Engineer: The target is a bacterial metalloregulator, a transcription factor of the ArsR/SmtB family. The site is mostly helical, with neighbouring strands and loops, and the binder is a nanobody.

Target sequence: MENVLKLMKALSDETKLRIMFLLLEEELCVCELESVLGMEQSRISHALRVLRESGLISERRQAKWMFYKAADLPLALKAYLTEEAETDPRSKGDRIAASELLSSDKPRSKRCPLRDKD

Starting nanobody: QVKLQQSGGGLVQPGGSLRLSCAASESISSAYKVGWYRQAPGNQRELVATISGDGRILYADSVKGRFTISRDNAKNTVYLQMNNLEPGDTAVYYCNLLVPEGGIDLRPYWGQGTQVTVSS

Backbone model:
């Protein structure tokens, strides 16, 4: 029961849900989520921490960067969230913006200044 | 350095069909994402369709159900089948290949563009 409660509590928040829908489609870093969602880094970082602790997303470190994607979710849950992400107008707009951002001429290493501080 | 060579396009009547092709000079099987974008005069370039490296497909709402993106990794080619074309589909279409490049970077490659004109 406790794991399901964590999961449901995490998903009962619009910011976390938008992040979740993006990460079902893309593997993204914090700065890309900031850019797509138009939110401050601290808000995104907090949301990512909650989603990770709830088992909804996983992280991968590459050099000084942290990348996030959806975890291996139970089939029924993944199918439900995927269908919602594909039909919700906000989610579709977010996903299009993410694809356009990733295809921009500016490299990821220059879009995400925090990697330069180490 | 990847070169993308587009073919297809042209003038078509409303309701007609066209198939765009985009041949890559290198393997596309390791690409992060491949896709098609379009740009009408006076507008920004907009996403039409993409295929991620693991096969997930994303369509813009305006083309869903009418357009089909596909790829043939053996021929290093990406396709866009466009059915039931409307005047609003008139634009220059660009293929896009997003390739991992050292570290965390993704390098976009763009085809030269091909004009699609839908008019009666």
């Amino acid at each position: 029961m406790e794991n399901v409660l964590k999961l449901m509590k995490a998903l009962s928040d619009e910011t976390k849900l938008r992040i979740m829908f993006l990460l079902l489609e893309e593997e993204l870093c914090v700065c890309e989520l900031e850019s797509v969602l138009g939110m401050e880094q601290s808000r995104i970082s907090h949301a990512l921490r909650v989603l990770r602790e709830s088992g909804l997303i996983s992280e991968r470190r590459q050099a000084k960067w942290m990348f996030y994607k959806a975890a291996d979710l139970p089939l029924a849950l993944k199918a439900y969230l995927t269908e919602e992400a594909e039909t919700d107008p906000r989610s579709k707009g977010d996903r299009i913006a993410a694809s356009e951002l990733l295809s921009s001429d500016k490299p990821r290493s220059k879009r995400c200044p925090l990697r330069d501080k180490d | 350095q990847v070169k993308l060579q587009q073919s297809g396009g042209g003038l078509v009547q409303p309701g007609g069909s066209l198939r765009l092709s985009c041949a890559a000079s290198e393997s596309i099987s390791s690409a992060y994402k491949v896709g098609w974008y379009r740009q009408a005069p006076g507008n920004q370039r907009e996403l039409v369709a993409t295929i991620s490296g693991d096969g997930r497909i994303l369509y813009a709402d305006s083309v869903k159900g009418r357009f089909t993106i596909s790829r043939d990794n053996a021929k290093n080619t990406v396709y866009l089948q466009m059915n039931n074309l409307e005047p609003g589909d008139t634009a220059v279409y660009y293929c896009n290949l997003l390739v991992p490049e050292g570290g965390i970077d993704l390098r976009p490659y763009w085809g030269q563009g091909t004009q699609v004109t839908v008019s009666s």

How does it sit?

Analyst: Its three CDR loops and part of its framework touch the target. All structures and binding outcomes here are computed predictions, not measurements. Numbering is sequential along each chain, and every change is in the binder.

Engineer: Which way does L58->P, in CDR2, shift affinity?

Analyst: Sharply downward, by prediction. Binder L58 rests against target R95, whereas the proline variant has no reliable docking position. Proline lacks a backbone NH and restricts the chain, so it may distort this stretch. Leucine stays.

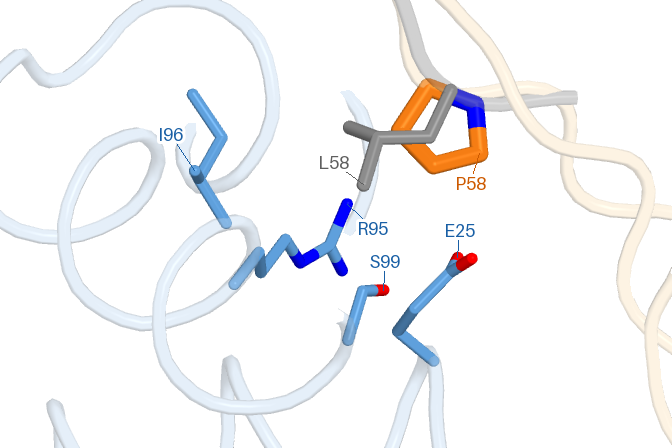
L58->P is overlaid on the earlier pose, with the old side chain gray, the new one orange, and target E25, R95, I96 and S99 blue. These views use one predicted model apiece and draw its polar contacts as dashes; only those that persist from model to model count as bonds in the text.

Engineer: Does G103->S, in CDR3, retain, exceed or fall short of the running best's binding?

Analyst: It is predicted to exceed it, and is carried forward. Glycine's backbone hydrogen bond to target Q62 gives way to serine packing there. Binder I104 gains a backbone hydrogen bond to target R108, though it and binder L106 stop packing against that residue. Serine may steady a flexible loop.

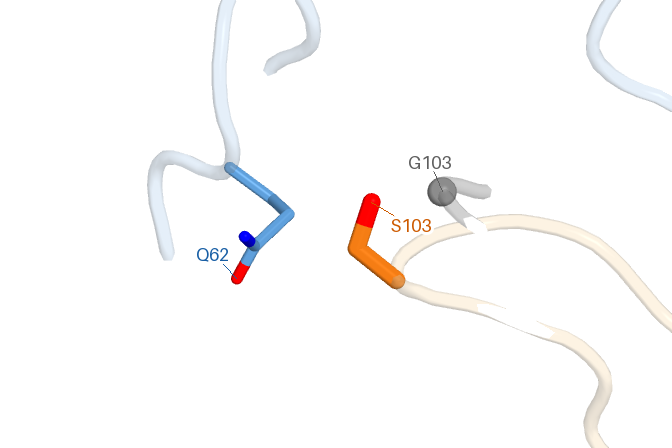
G103->S is shown beside target Q62.

Engineer: Do I104->P and D105->N, both in CDR3, strengthen or weaken the complex?

Analyst: They weaken the modelled complex and are dropped. Proline keeps target Q62 and F67 but loses W65 and S109. Binder position 105 gives up its hydrogen bonds to target R108 and S109 and only grazes R108. Either change could be responsible.

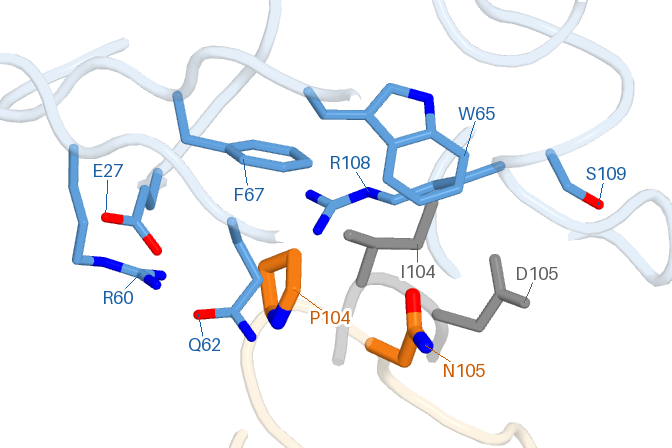
I104->P and D105->N appear with target Q62, W65, F67, R108 and S109.

Engineer: How does a variant with L98->W and S103->A in CDR3 bind, compared with the running best?

Analyst: Far more weakly, the prediction says. Binder L98 lies against target L102 and S103, and the binder's own S103 against target Q62. The variant has no dependable pose. Tryptophan may be too bulky, but its effect is not isolated.

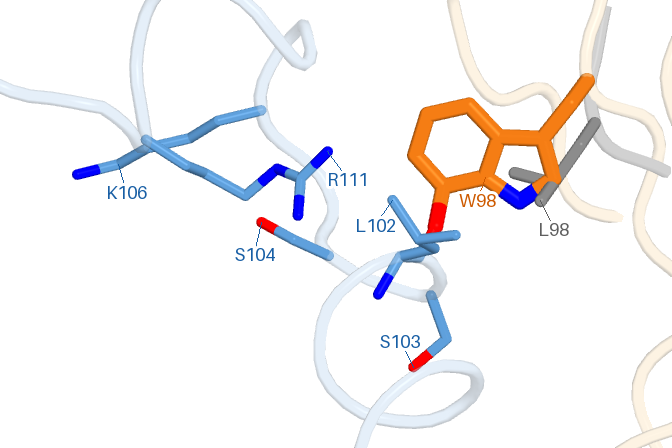
L98->W is shown near target L102, S103 and S104.

Engineer: Would you expect R56->M, in CDR2, to destabilise the complex?

Analyst: No, it is expected to stabilise it, and joins the running best. Arginine's salt bridge to target E25 goes, but methionine nestles against target L24, E25 and T82, and the backbone of binder I57 gains a hydrogen bond to target R95. A flexible nonpolar chain seems to suit this patch better than a charged one.

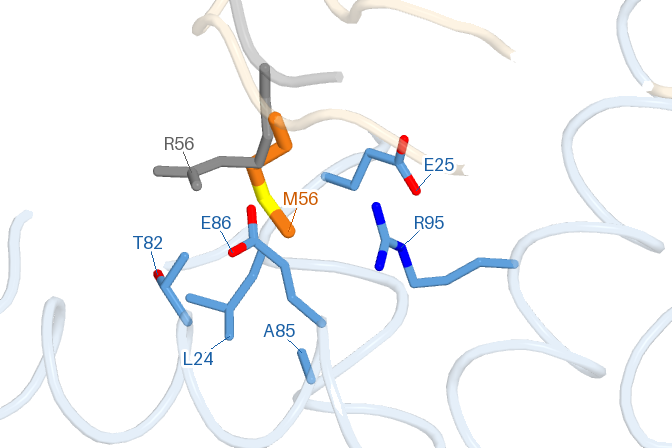
R56->M appears with target L24, E25, T82 and R95.

Engineer: In which direction does Y32->F, in CDR1, move affinity?

Analyst: Predicted affinity drops, so tyrosine stays. The ring still touches target E26 and L102, but without the hydroxyl it loses hydrogen bonds to target E26 and the E27 backbone. That probably explains the cost.

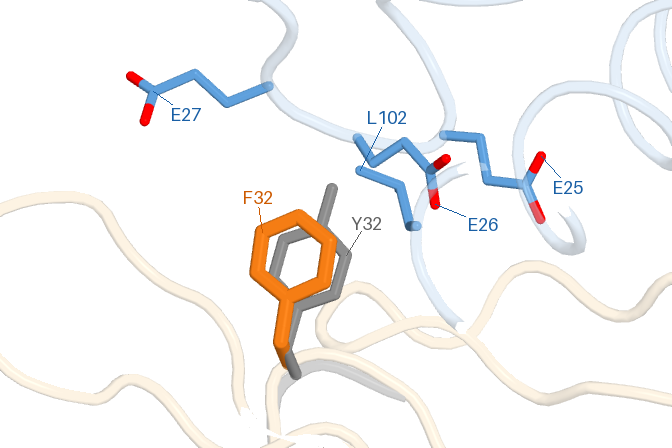
Y32->F is shown with target E26, E27 and L102.

Engineer: With D54->G in CDR2 and D105->N in CDR3, does binding match, exceed or trail the running best?

Analyst: It exceeds it in the prediction, and both changes are kept. Binder position 54 has no lasting contact either way, and binder N105 preserves aspartate's hydrogen bonds to target R108 and S109. Binder S52 gains one to target E25. Shedding negative charge may help near the target's acidic residues, though neither change can be credited alone.

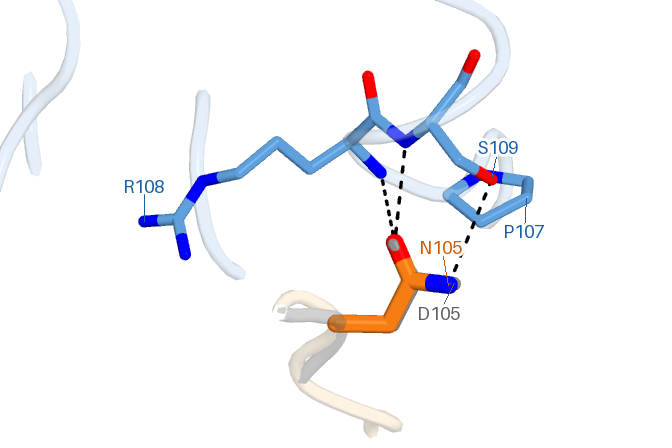
D105->N appears beside target P107, R108 and S109.

Engineer: Is the complex stronger or weaker with I104->Y and L106->Y in CDR3?

Analyst: Weaker, as modelled. Binder Y104 still meets target Q62, W65 and F67 but loses S109, while binder Y106 adds target R108. Binder S103 gains a hydrogen bond to target Q62, but those from binder S52 to target E25 and binder N105 to the target S109 side chain vanish. The larger rings may shift the fit.

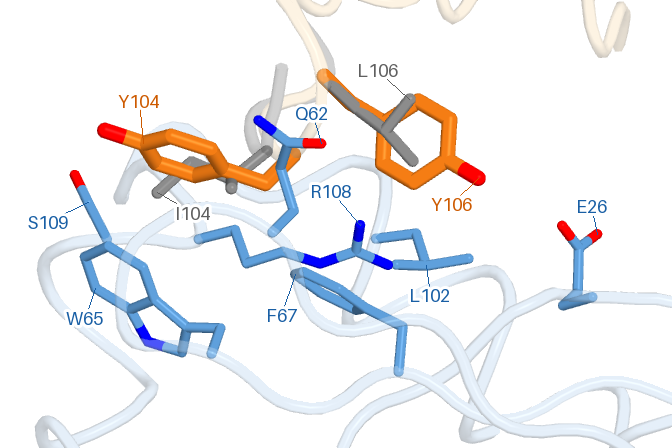
I104->Y and L106->Y are shown among target W65, F67, L102 and R108.

Engineer: Describe how M56->Y binds relative to the running best.

Analyst: It is predicted to bind more weakly. Tyrosine reaches target E86 and hydrogen-bonds to target R95, but leaves target L24 and T82. Target E25 also loses its salt bridge with binder K33 and its hydrogen bond with binder S52. The rigid ring apparently cannot settle where methionine does.

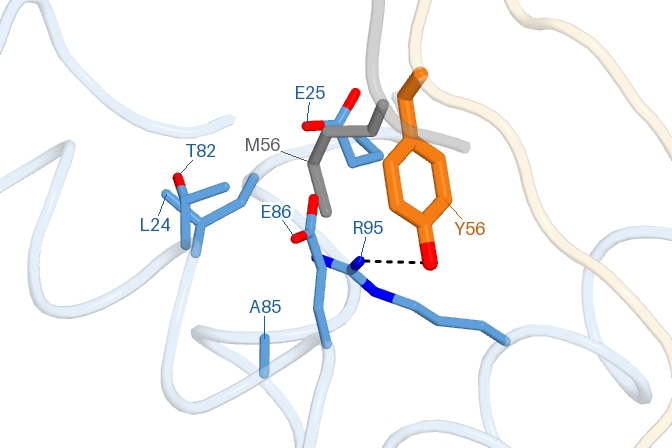
M56->Y appears with target L24, E25, T82, E86 and R95.

Engineer: Should I104->W with P108->W, both in CDR3, destabilise the complex?

Analyst: Yes, severe destabilisation is predicted. Binder I104 normally sits against target Q62, W65, F67 and S109, and binder P108 against target S103. With both tryptophans, no trustworthy pose emerges. Crowding is plausible, but cannot be pinned on either.

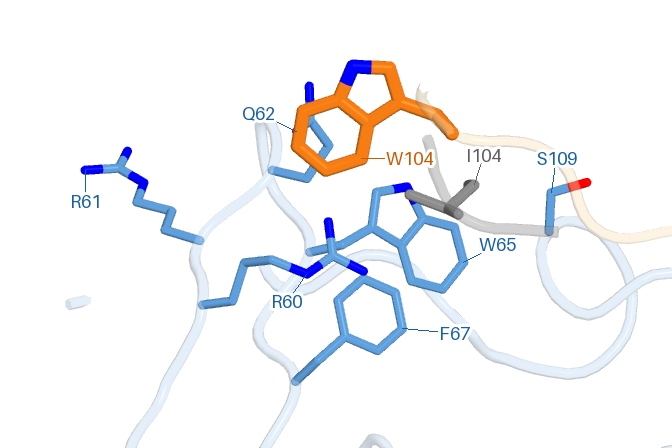
I104->W is overlaid on the earlier pose near target Q62, W65 and F67.

Engineer: Where do I104->G and N105->Y send affinity?

Analyst: Downward, by prediction. Glycine keeps the backbone hydrogen bond to target R108 but none of isoleucine's packing. Tyrosine trades hydrogen bonds with target R108 and S109 for packing against target W65 and S109. Binder S103 also loses hold of target R60 and Q62, suggesting a looser loop.

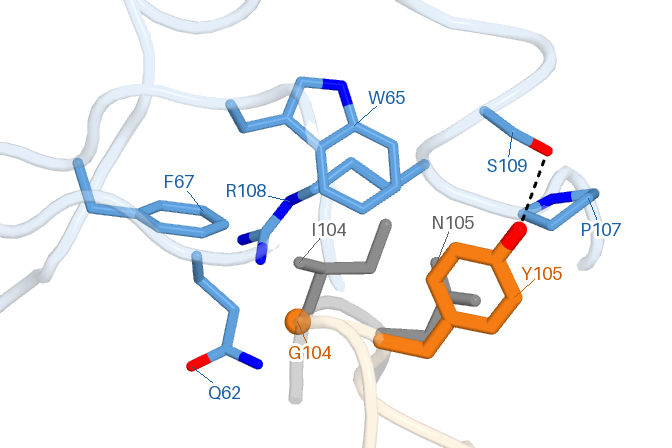
I104->G and N105->Y are shown with target Q62, W65, F67, R108 and S109.

Engineer: Does L98->A with N105->L retain, surpass or fall short of the running best's binding?

Analyst: Computed binding falls far short. Alanine only brushes target L102, and leucine cannot supply asparagine's side-chain hydrogen bonds to target R108 and S109. Binder Y32 also loses target E26 and E27, so the pair's effect seems to spread beyond CDR3.

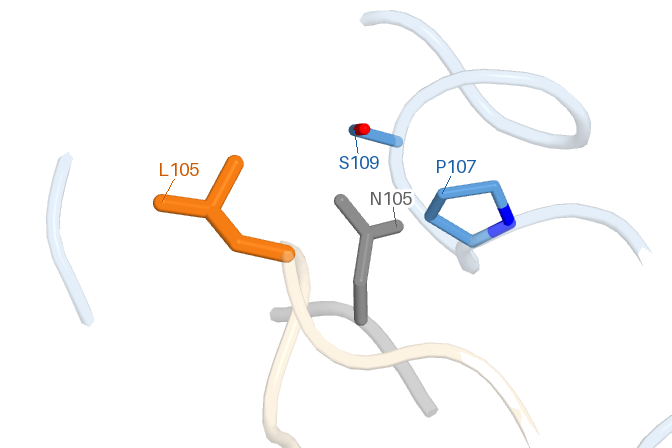
N105->L appears near target P107 and S109, with the old binder overlaid on the new pose.

Engineer: Does I104->V strengthen or weaken the complex?

Analyst: Neither, as modelled, so isoleucine stays. Valine stops packing against target Q62 and S109, but keeps target W65 and F67 and the backbone bond to target R108, which it now also leans on. Binder S103 gains a hydrogen bond to target Q62. A smaller branched chain appears sufficient.

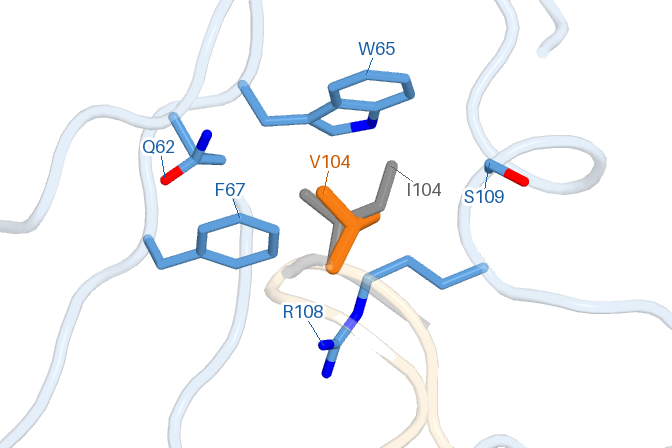
I104->V is shown with target Q62, W65, F67 and R108.

Engineer: How does I57->N, in CDR2, compare with the running best?

Analyst: It is predicted to bind about equally, and is not adopted. The hydrogen bond to target R95 persists and another forms to target E86. Both use the binder's backbone, which may be why the side chain matters little in this round.

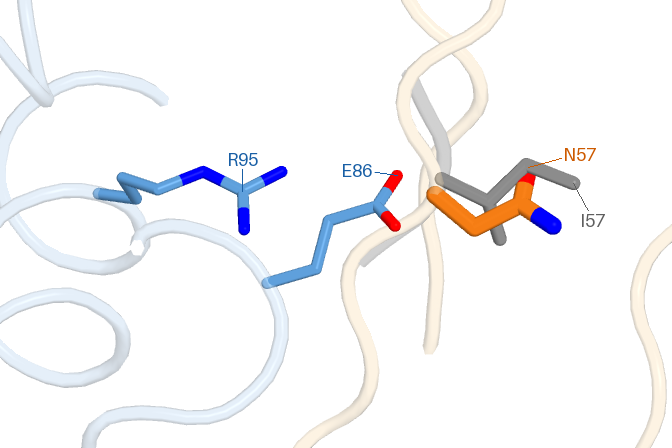
I57->N appears beside target E86 and R95.

Engineer: Would S52->W, also in CDR2, destabilise the complex?

Analyst: Yes, a large loss of stability is expected. Tryptophan touches target E25 and E26 but gives up serine's hydrogen bond to E25. The salt bridge from binder K33 to target E25 goes too, as do the contacts of binder I57 with target R95 and binder L98 with target S103. The bulky ring probably displaces its neighbours.

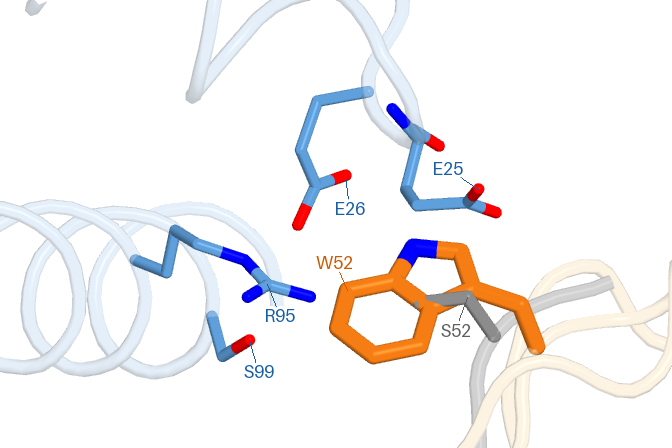
S52->W is shown among target E25, E26, R95 and S99.

Engineer: Which way does affinity go with Y59->I, in CDR2?

Analyst: Predicted affinity is essentially unchanged, and tyrosine stays. A glancing contact with target K92 becomes a hydrogen bond from the binder's backbone, while binder S52 loses its bond to target E25. These may cancel.

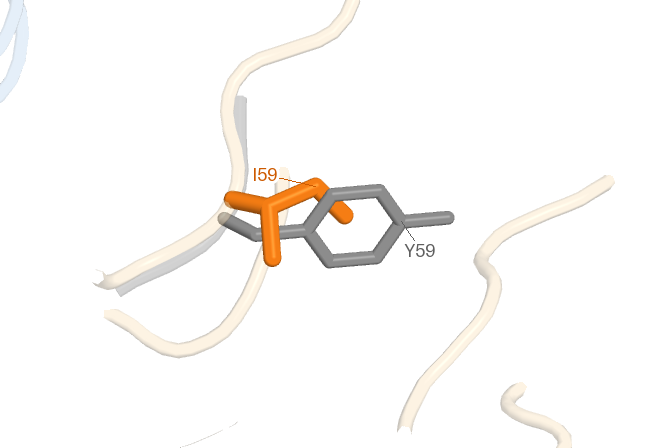
Y59->I is shown with no target residue near enough to draw.

Engineer: Does L58->V keep, exceed or fall short of the running best's binding?

Analyst: It falls short in the prediction. Leucine spans target K92, R95 and I96 along a helix, while valine reaches only I96. It seems too short for this surface.

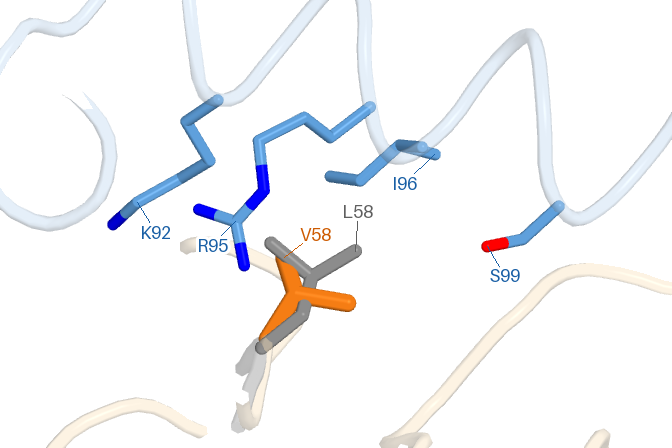
L58->V appears with target K92, R95, I96 and S99.

Engineer: Does P108->A make the complex stronger or weaker?

Analyst: Neither, by prediction, so proline stays. Both residues rest against target S103, suggesting that the proline ring is dispensable.

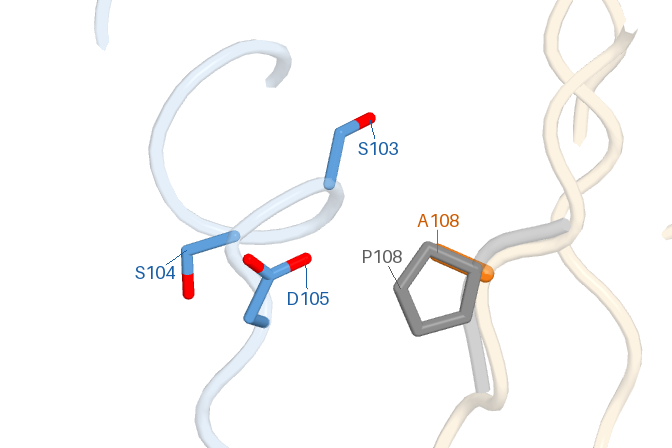
P108->A is shown near target S103, S104 and D105.

Engineer: Which design is best overall?

Analyst: The one carrying D54->G, R56->M, G103->S and D105->N. It is predicted to bind far better than the start, with a confidently modelled interface.

Final sequence: QVKLQQSGGGLVQPGGSLRLSCAASESISSAYKVGWYRQAPGNQRELVATISGGGMILYADSVKGRFTISRDNAKNTVYLQMNNLEPGDTAVYYCNLLVPEGSINLRPYWGQGTQVTVSS

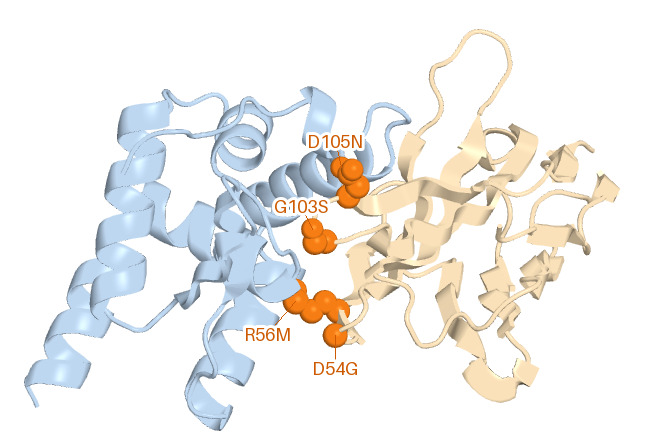
The final complex shows the target in pale blue and the binder in pale orange, with changed side chains as orange spheres.

Engineer: What does this target want from a binder?

Analyst: Around target E25 and E26, the predictions favor polar partners: the hydroxyl of binder Y32, the positive charge of K33 and a small serine at 52. They favor flexible, nonpolar methionine at binder 56 against target L24 and T82, and leucine's reach at binder 58 across target K92, R95 and I96. In the framework, binder Y37 hydrogen-bonds to target S99 and S103, and binder D61 pairs with target K92, though neither is varied.

In CDR3, they favor serine over glycine at binder 103, isoleucine or valine at 104 against target W65 and F67, and a compact hydrogen-bonding residue such as asparagine at binder 105 for target R108 and S109. Binder L98 covers target L102 and S103. Binder positions 57, 59 and 108 show some tolerance.

The predictions argue against proline or valine at binder 58, phenylalanine at 32, tryptophan at 52, and tyrosine in place of methionine at 56. Large rings, glycine or proline at binder 104, leucine or tyrosine at 105, and much larger or smaller residues at 98 also look unfavorable, though that evidence comes only from paired changes.